# Varying a nanobody against a YdhG-like protein

The target is a YdhG-like domain-containing protein from the Terrabacteria group.

Target sequence: MMAAPASVEEYLVALPERQRVALGMLRKTIKAAAPGVTEAISYGMPAFKLNGRFLVSYAAFRNHCSLFPASEAVREALGEELKPYFTGKGTIRFSADEPLPGALVKRIVQVRIEEIAARSRR

Starting nanobody, numbered sequentially rather than by an antibody scheme: QVQLVESGGGLVQAGGSLRLSCAASGRFFYQYAMGWFRQAPGKEREFVAAINMDGGSTYYADSVKGRFTISRDNAKNTVYLQMNSLKPEDTAVYYCAARDPFPDDYSSTSLVDYWGQGTQVTVSS

Predicted starting complex, target first:
């Protein structure tokens, strides 16, 4: 009973309703923005991988939800648009009652795809 | 949704050792970075040590570095603070904390979601 969630579904089912709905919407948006992603649990949190590489992760905390990572590339590309949600290094935070706009999520995912692709050309 | 209960505090002579334990309950324990803070009478709560979610990175206040060791056993849902070479100035109530993960300021109390009740450590001269 103390083990980390075994699946994204198990993780989401265990959440309070507001957070479950918000992260469920986030999950769907990411899947649509990144065809071919796979899902896993990493550090007890839902994670998406693309071609075996970490794409994004998300989680619910006591009083907020988070999307990871707010990498340098993401912060640079989105700048002022990201500012309302950026509260620390590497993390995009939002309230379950005020989810990230879908268009913003899609842009974050696209920047991450490009970032991963650039690293692969090394 | 996470509850934290500290134990292992007590009275010890200067130069002695204590091991604090923090038993966590709740299935989301694994997503938290964990820490220890302490508060002496009349002082603000101060950072002691922190450990990331998988135990791979640890951080310490300068005043305890080399003397204290934080660890976590995720299979037992437990965080530990081994305190060696104790000094009278280590006297405080010690609190276990569950806080937002990487890469935020480890010393900030504003990033702590859950606190334990505290355990008293008293170091006599």
């Amino acid at each position: 009973m103390m083990a980390a969630p075994a699946s994204v579904e198990e993780y989401l089912v265990a959440l309070p309703e507001r957070q479950r709905v918000a992260l469920g919407m986030l999950r769907k948006t990411i899947k649509a923005a990144a065809p071919g992603v796979t899902e896993a649990i990493s550090y007890g949190m839902p994670a998406f991988k693309l071609n075996g590489r970490f794409l994004v992760s998300y989680a619910a905390f006591r009083n907020h939800c988070s999307l990871f990572p707010a990498s340098e590339a993401v912060r640079e590309a989105l700048g002022e648009e990201l500012k309302p949600y950026f509260t620390g290094k590497g993390t995009i935070r939002f309230s379950a009652d005020e989810p990230l706009p879908g268009a913003l999520v899609k842009r974050i995912v696209q920047v991450r795809i490009e970032e991963i692709a650039a690293r692969s050309r090394r | 949704q996470v509850q934290l209960v500290e134990s292992g505090g007590g009275l010890v002579q200067a130069g002695g050792s204590l091991r604090l334990s923090c038993a966590a309950s709740g299935r989301f324990f694994y997503q938290y970075a964990m820490g220890w803070f302490r508060q002496a009478p009349g002082k603000e709560r101060e950072f002691v040590a922190a450990i990331n979610m998988d135990g791979g990175s640890t951080y310490y206040a300068d005043s305890v570095k080399g003397r204290f060791t934080i660890s976590r056993d995720n299979a037992k849902n437990t965080v530990y603070l081994q305190m060696n070479s104790l000094k009278p100035e280590d006297t405080a109530v010690y609190y276990c904390a569950a806080r937002d993960p990487f890469p935020d300021d480890y010393s900030s109390t504003s990033l702590v979601d859950y606190w334990g009740q505290g355990t008293q450590v008293t170091v006599s001269s």

All structures and binding outcomes here are computed predictions, and none has been tested by experiment.

## The CDR loops and the target's Arg62 and N-terminus

The first variant is Pro103Gln + Tyr114Trp. In the binder's CDR3, Pro103 rests against the target's Lys89 and Gly90, and Tyr114 against its Arg62. Set against the starting design, the variant's predicted binding is superior, and it becomes the parent, the design on which further replacements are made. Gln103 only grazes target Arg93, while Trp114 stays on Arg62, perhaps offering it a broader aromatic face. Elsewhere, binder Arg27 and Asn77 gain contacts with the target's N-terminal stretch. Neither replacement can be credited alone.

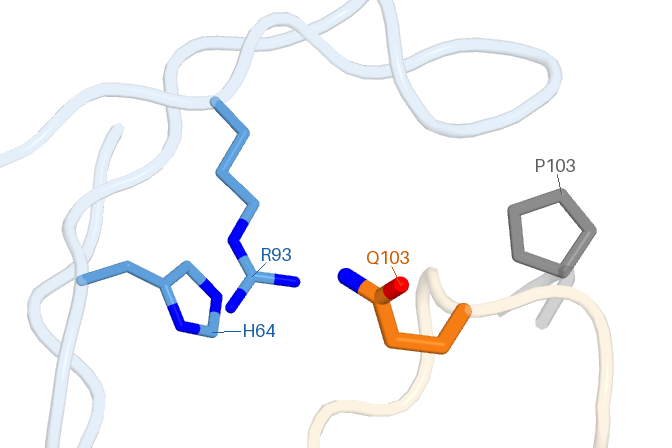
Pro103Gln near target His64 and Arg93, with the old side chain in gray, the new one in orange and target residues in blue. The close-ups each come from a single predicted structure, whose polar contacts are dashed; the text goes by what most predictions agree on, which may be fewer bonds.

Arg27Phe + Tyr32Phe changes CDR1. Arg27 lies along target Met2 and Pro5, hydrogen-bonds to the Ala3 backbone and forms a salt bridge with Glu10; Tyr32 touches target Phe61. The variant shows greatly reduced predicted binding. Phe32 keeps the Phe61 contact, but Phe27 merely brushes Met1 and Met2, and CDR2 loses contacts with target Tyr43. The loss of arginine's polar interactions is the likelier cause, though the missing tyrosine hydroxyl may contribute.

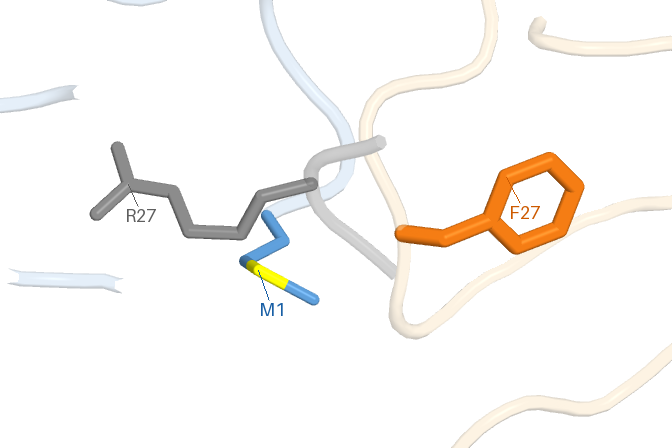
Arg27Phe beside target Met1.

Next is Met53Val + Asp113Thr. Met53, in CDR2, leans on target Tyr43. Asp113, in CDR3, sits against target Arg62, with hydrogen bonds that involve the backbone of each. With these replacements in the binder, predicted affinity falls sharply. No reliable pose emerges, so there are no new contacts to read and the cause could lie at either site.

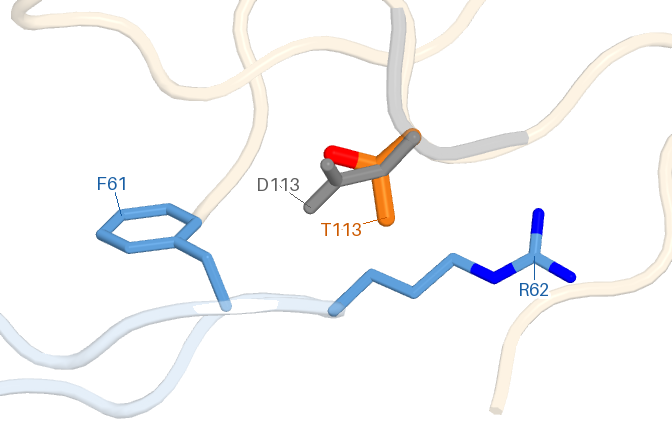
Asp113Thr laid onto the parent's pose, near target Phe61 and Arg62.

In Tyr30His + Pro101Ala, the outgoing CDR1 tyrosine covers target Ala3 and Ala4, and the CDR3 proline meets target Phe61. Computed affinity probably stays level with the parent's, and the parent is kept. The binder shifts: His30 lightly touches Ala4, Tyr43 and Gly44, while Ala101 meets Phe68 and hydrogen-bonds through its backbone to Arg93. Gains and losses around the interface appear to cancel.

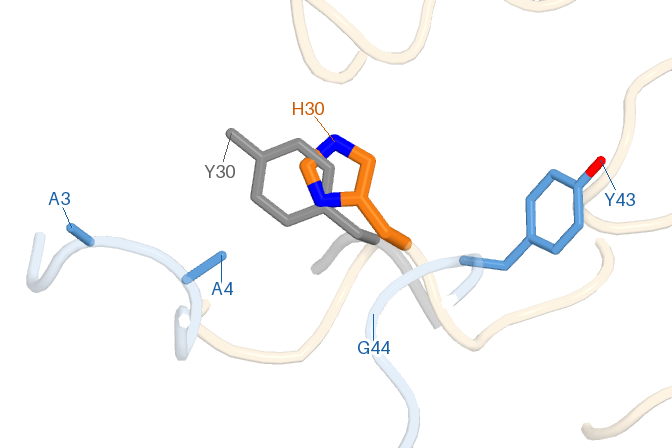
Tyr30His among target Ala3, Ala4, Tyr43 and Gly44.

## The surface around target Phe61 and Phe68

Arg27Leu + Phe102Trp replaces the arginine paired with target Glu10 and a CDR3 phenylalanine that contacts target Met45, Phe61, Phe68 and Thr91. Predicted binding suffers badly. Leu27 barely reaches Met2, and Trp102 retains only Phe68 and Thr91. The salt bridge is gone and the larger ring may fit less well, but this variant cannot separate the two effects.

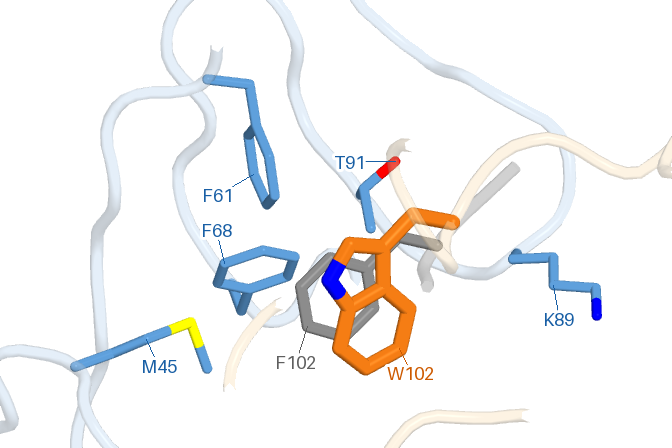
Phe102Trp with target Met45, Phe61, Phe68, Lys89 and Thr91.

Phe102Arg alone puts a flexible, charged side chain in place of that same ring, next to target Met45, Phe61, Phe68 and Thr91. Compared with the parent, its modelled binding is superior, and it becomes the new parent. Arg102 touches only Phe68 and Thr91, and binder Asp54 and Asn77 lose hydrogen bonds to the target. Arginine can lie against an aromatic ring while leaving its tip in water, but the contacts do not explain the gain.

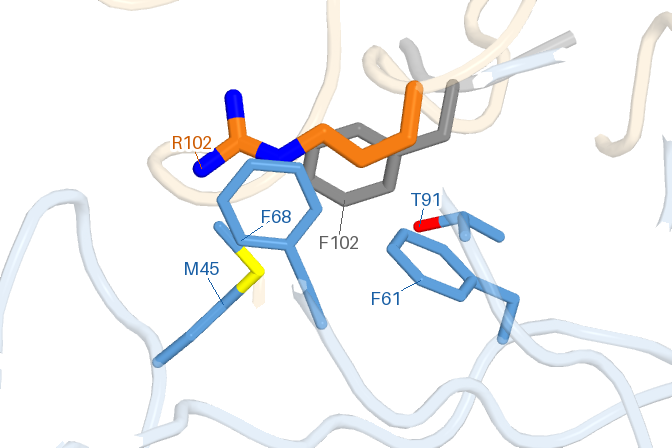
Phe102Arg with target Met45, Phe61, Phe68 and Thr91.

Tyr30Leu + Asp100Glu follows. Tyr30 now touches target Ala4, while Asp100 in CDR3 nestles against target Phe61 and His64 and hydrogen-bonds to His64 and Ser66. The variant shows essentially unchanged predicted binding and is not carried forward. Leu30 stays on Ala4. Glu100 keeps the hydrogen bonds and adds a salt bridge to target Arg93, but binder Arg102 leaves Phe68 and Thr91 and sits near the like charge of Arg93, which may offset the benefit.

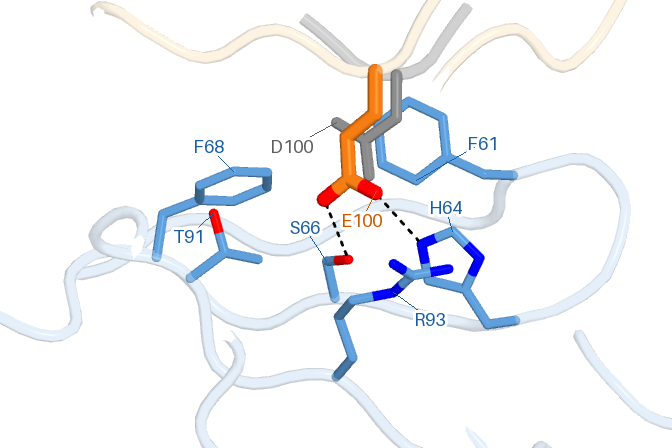
Asp100Glu, in the paired variant, with target Phe61, His64, Ser66, Phe68, Thr91 and Arg93.

Asp100Glu by itself lengthens the acid that hydrogen-bonds to target His64 and Ser66. When it goes into the binder, predicted affinity falls. Glu100 keeps the aspartate's contacts, this time without the Arg93 salt bridge. The contacts show no clear cause, though a longer side chain may cost more to hold in place. Since the previous variant differs only by Leu30 and holds level, that leucine may be helpful.

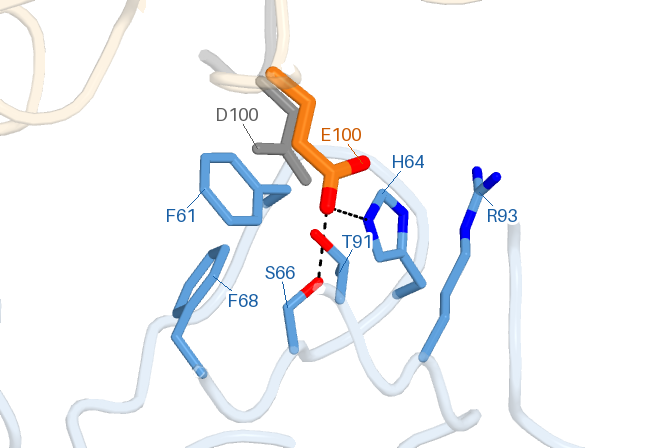
Asp100Glu alone, with target Phe61, His64, Ser66, Phe68, Thr91 and Arg93.

## Contacts with target Tyr43, Phe61 and Arg62

Asp54Ile swaps a CDR2 acid lying against target Tyr43 for a branched hydrophobic residue. Computed affinity probably sinks below the parent's. Ile54 still touches Tyr43 and binder Arg102 gains a backbone hydrogen bond to target Thr91, but binder Arg27 loses its hold on target Ala3, Pro5 and Glu10. The cost may therefore come from a change in how CDR1 sits.

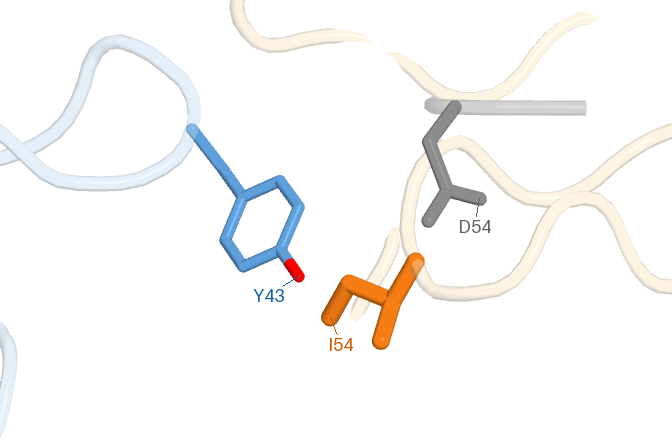
Asp54Ile beside target Tyr43.

Pro101Val replaces the CDR3 proline that rests on target Phe61. Predicted binding suffers heavily, and the model finds no dependable pose. Alanine is tolerated here alongside His30, so the proline ring does not seem essential. Valine's branching close to the backbone may instead crowd the site or distort the loop.

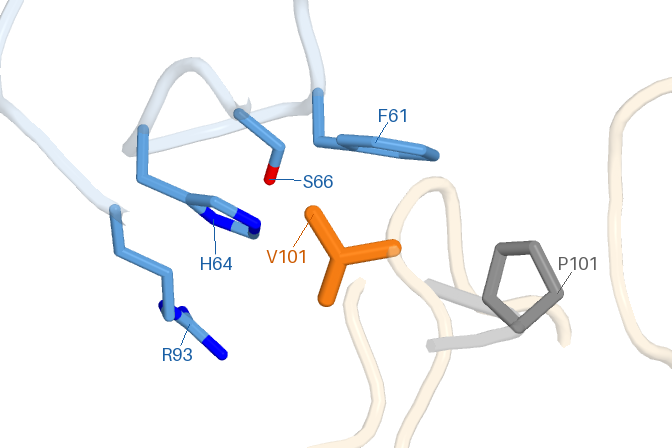
Pro101Val laid onto the parent's pose, near target Phe61, His64, Ser66 and Arg93.

Asp113Ser shortens and neutralizes the residue that lies against target Arg62 and hydrogen-bonds with it. Set against the parent, its predicted binding is far inferior. Ser113 still bonds to Arg62 through its own backbone, but loses both the packing and the bond to the arginine's backbone. Aspartate's reach and carboxylate seem to matter, which could also account for the earlier result with threonine.

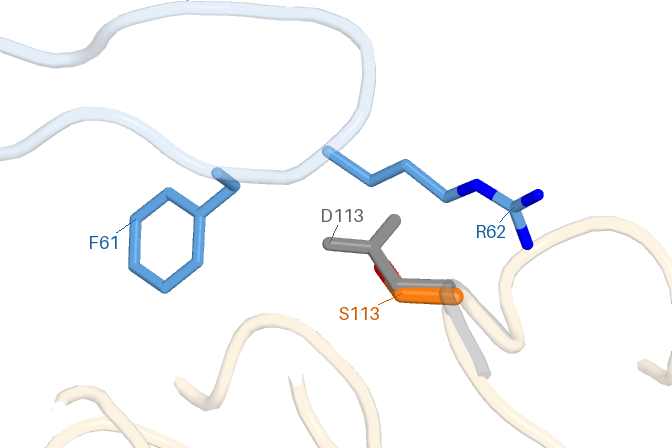
Asp113Ser with target Phe61 and Arg62.

## CDR1 and the target's N-terminal stretch

Tyr30Leu + Leu111Glu changes the tyrosine on target Ala4 and a CDR3 leucine with no lasting target contact. The variant shows improved predicted binding and takes over as the parent. Leu30 keeps the Ala4 contact, and Glu111 makes no steady contact either. A compact hydrophobic residue may suit the small alanine, as the Asp100Glu comparison suggests, but Glu111 could also contribute indirectly. The contacts do not settle it.

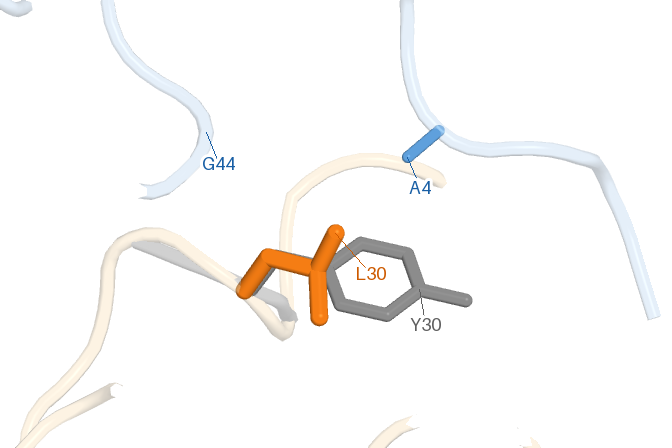
Tyr30Leu with target Ala4 and Gly44.

Gly26Lys + Asp100Arg adds positive charge to CDR1 and CDR3. Gly26 just skims target Met2, and Asp100 bonds to target His64 and Ser66. With this pair in the binder, predicted affinity falls steeply and no credible pose remains. Arginine is a poor substitute for a small hydrogen-bond acceptor, especially near target Arg93, although losing the flexible glycine could also hurt.

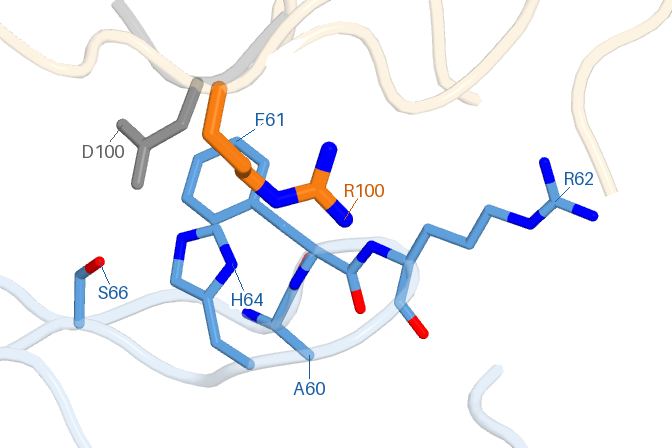
Asp100Arg laid onto the parent's pose, near target Ala60, Phe61, Arg62, His64 and Ser66.

Arg27Leu now appears alone. The parent's arginine runs along target Met2, Pro5 and Glu10, with its hydrogen bond to the Ala3 backbone and its salt bridge to Glu10. Computed affinity probably drops below the parent's. Leu27 scarcely touches Met2, binder Phe28 trades target Leu15 for Met2 and Pro5, and Leu30 leaves Ala4. Together with the earlier variants at 27, this suggests that hydrophobic bulk cannot replace arginine's polar anchoring.

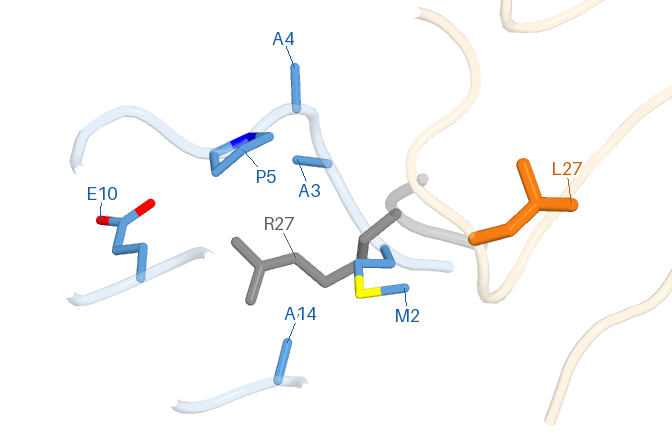
Arg27Leu with target Met2, Ala3, Ala4, Pro5, Glu10 and Ala14.

## CDR3 at target His64 and Ser66, and neighboring sites

Asp100Thr puts a neutral, branched residue where the carboxylate bonds to target His64 and Ser66. Predicted binding suffers greatly. Thr100 touches Phe61 and His64 but makes neither hydrogen bond. The pose shifts, and binder Arg27, Leu30 and Arg102 all lose contacts, so the aspartate seems to help position the whole binder.

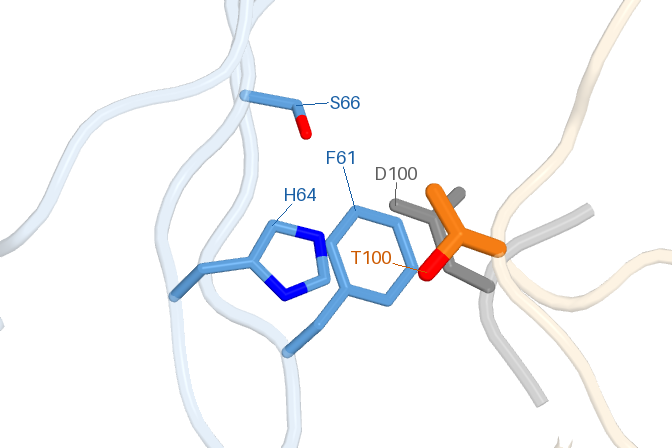
Asp100Thr with target Phe61, His64 and Ser66.

Arg102Tyr + Asp113Gly replaces the arginine on target Phe68 and Thr91 and the aspartate on target Arg62. Against the parent, modelled binding is far inferior. Tyr102 meets Met45 and Phe68 and makes a backbone hydrogen bond to Thr91, while Gly113 retains only its backbone bond to Arg62. Serine at 113 gives the same pattern and a large loss by itself, so the tyrosine need not be responsible.

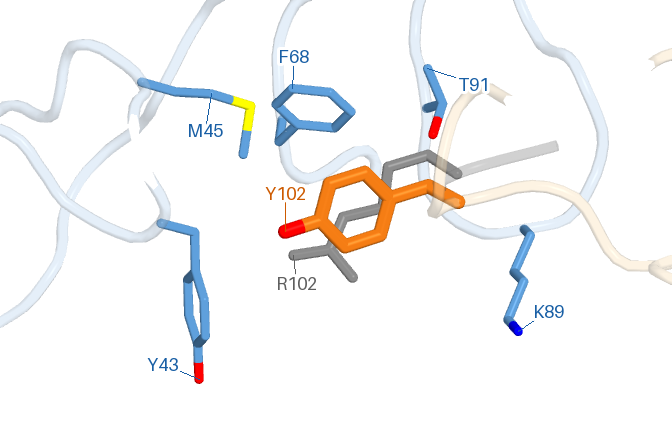
Arg102Tyr with target Tyr43, Met45, Phe68, Lys89 and Thr91.

Asp100Ser + Tyr106Ser changes the partner of target His64 and Ser66, along with a CDR3 tyrosine that has no steady target contact. The variant shows much weaker predicted binding. Neither serine holds on to the target, and the pose shifts, with the same losses at binder Arg27, Leu30 and Arg102 as for Thr100. The missing carboxylate is the likely cause, though Tyr106 may also support the loop.

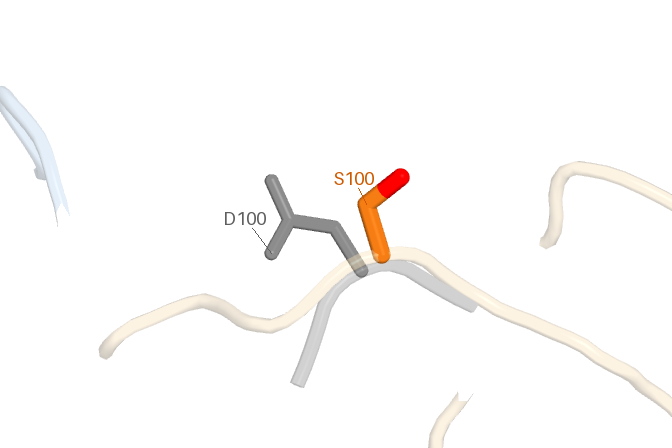
Asp100Ser, with no target residue close enough to be drawn.

Asp54Glu + Tyr106Gln lengthens the acid against target Tyr43 and replaces the same non-contacting tyrosine. With these in the binder, predicted affinity falls a long way. Glu54 stays on Tyr43 and Gln106 makes no lasting contact, yet binder Arg27, Leu30 and Asp104 lose contacts with target Ala3, Ala4 and Gly88, respectively. An indirect change in loop shape is plausible, but cannot be assigned to either replacement.

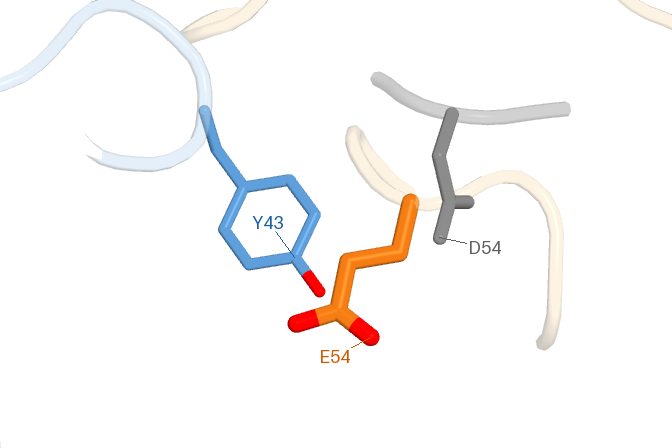
Asp54Glu beside target Tyr43.

## What the predictions favor

The best design carries Tyr30Leu + Phe102Arg + Pro103Gln + Leu111Glu + Tyr114Trp. Its modelled interface is confident, and its predicted binding is far better than the starting design's.

Final sequence: QVQLVESGGGLVQAGGSLRLSCAASGRFFLQYAMGWFRQAPGKEREFVAAINMDGGSTYYADSVKGRFTISRDNAKNTVYLQMNSLKPEDTAVYYCAARDPRQDDYSSTSEVDWWGQGTQVTVSS

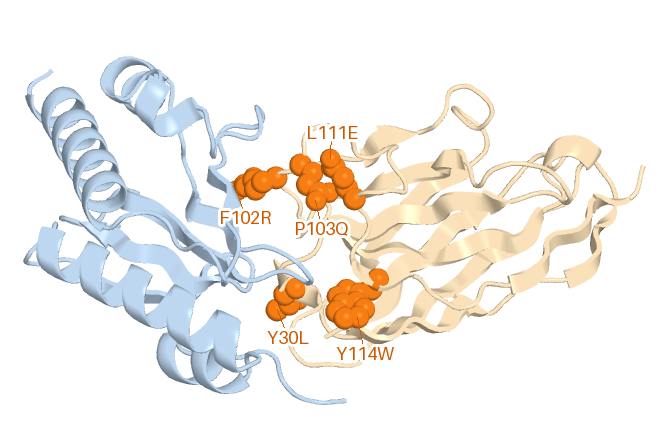
The final complex, with the target in pale blue, the binder in pale orange and side chains that differ from the start as orange spheres.

The predictions favor a binder held by well-placed charged side chains. Asp100 supplies a short carboxylate to target His64 and Ser66, Asp113 engages target Arg62, and Arg27 ties the target's N-terminal backbone to its Glu10. At binder position 102, arginine is preferred to phenylalanine beside target Phe68, for reasons that remain unclear.

Hydrophobic and aromatic residues fill in around these anchors: binder Phe28 on target Tyr11, Ala14 and Leu15, Leu30 on Ala4, Tyr32 and Pro101 on Phe61, Met53 on Tyr43, and Trp114 on Arg62. Binder Gln31 hydrogen-bonds to target Tyr11 and the Ala60 backbone, and Asp104 to the Lys89 backbone. Phe28, Gln31 and Asp104 are never varied, and Gln103, Glu111 and Trp114 arrive only in pairs, so their individual value is unknown.

The predictions argue against hydrophobic replacements at 27, lengthening or neutralizing Asp100, trimming Asp113, valine at 101 and isoleucine at 54. Tyr106 is safer kept, although the evidence comes only from paired replacements.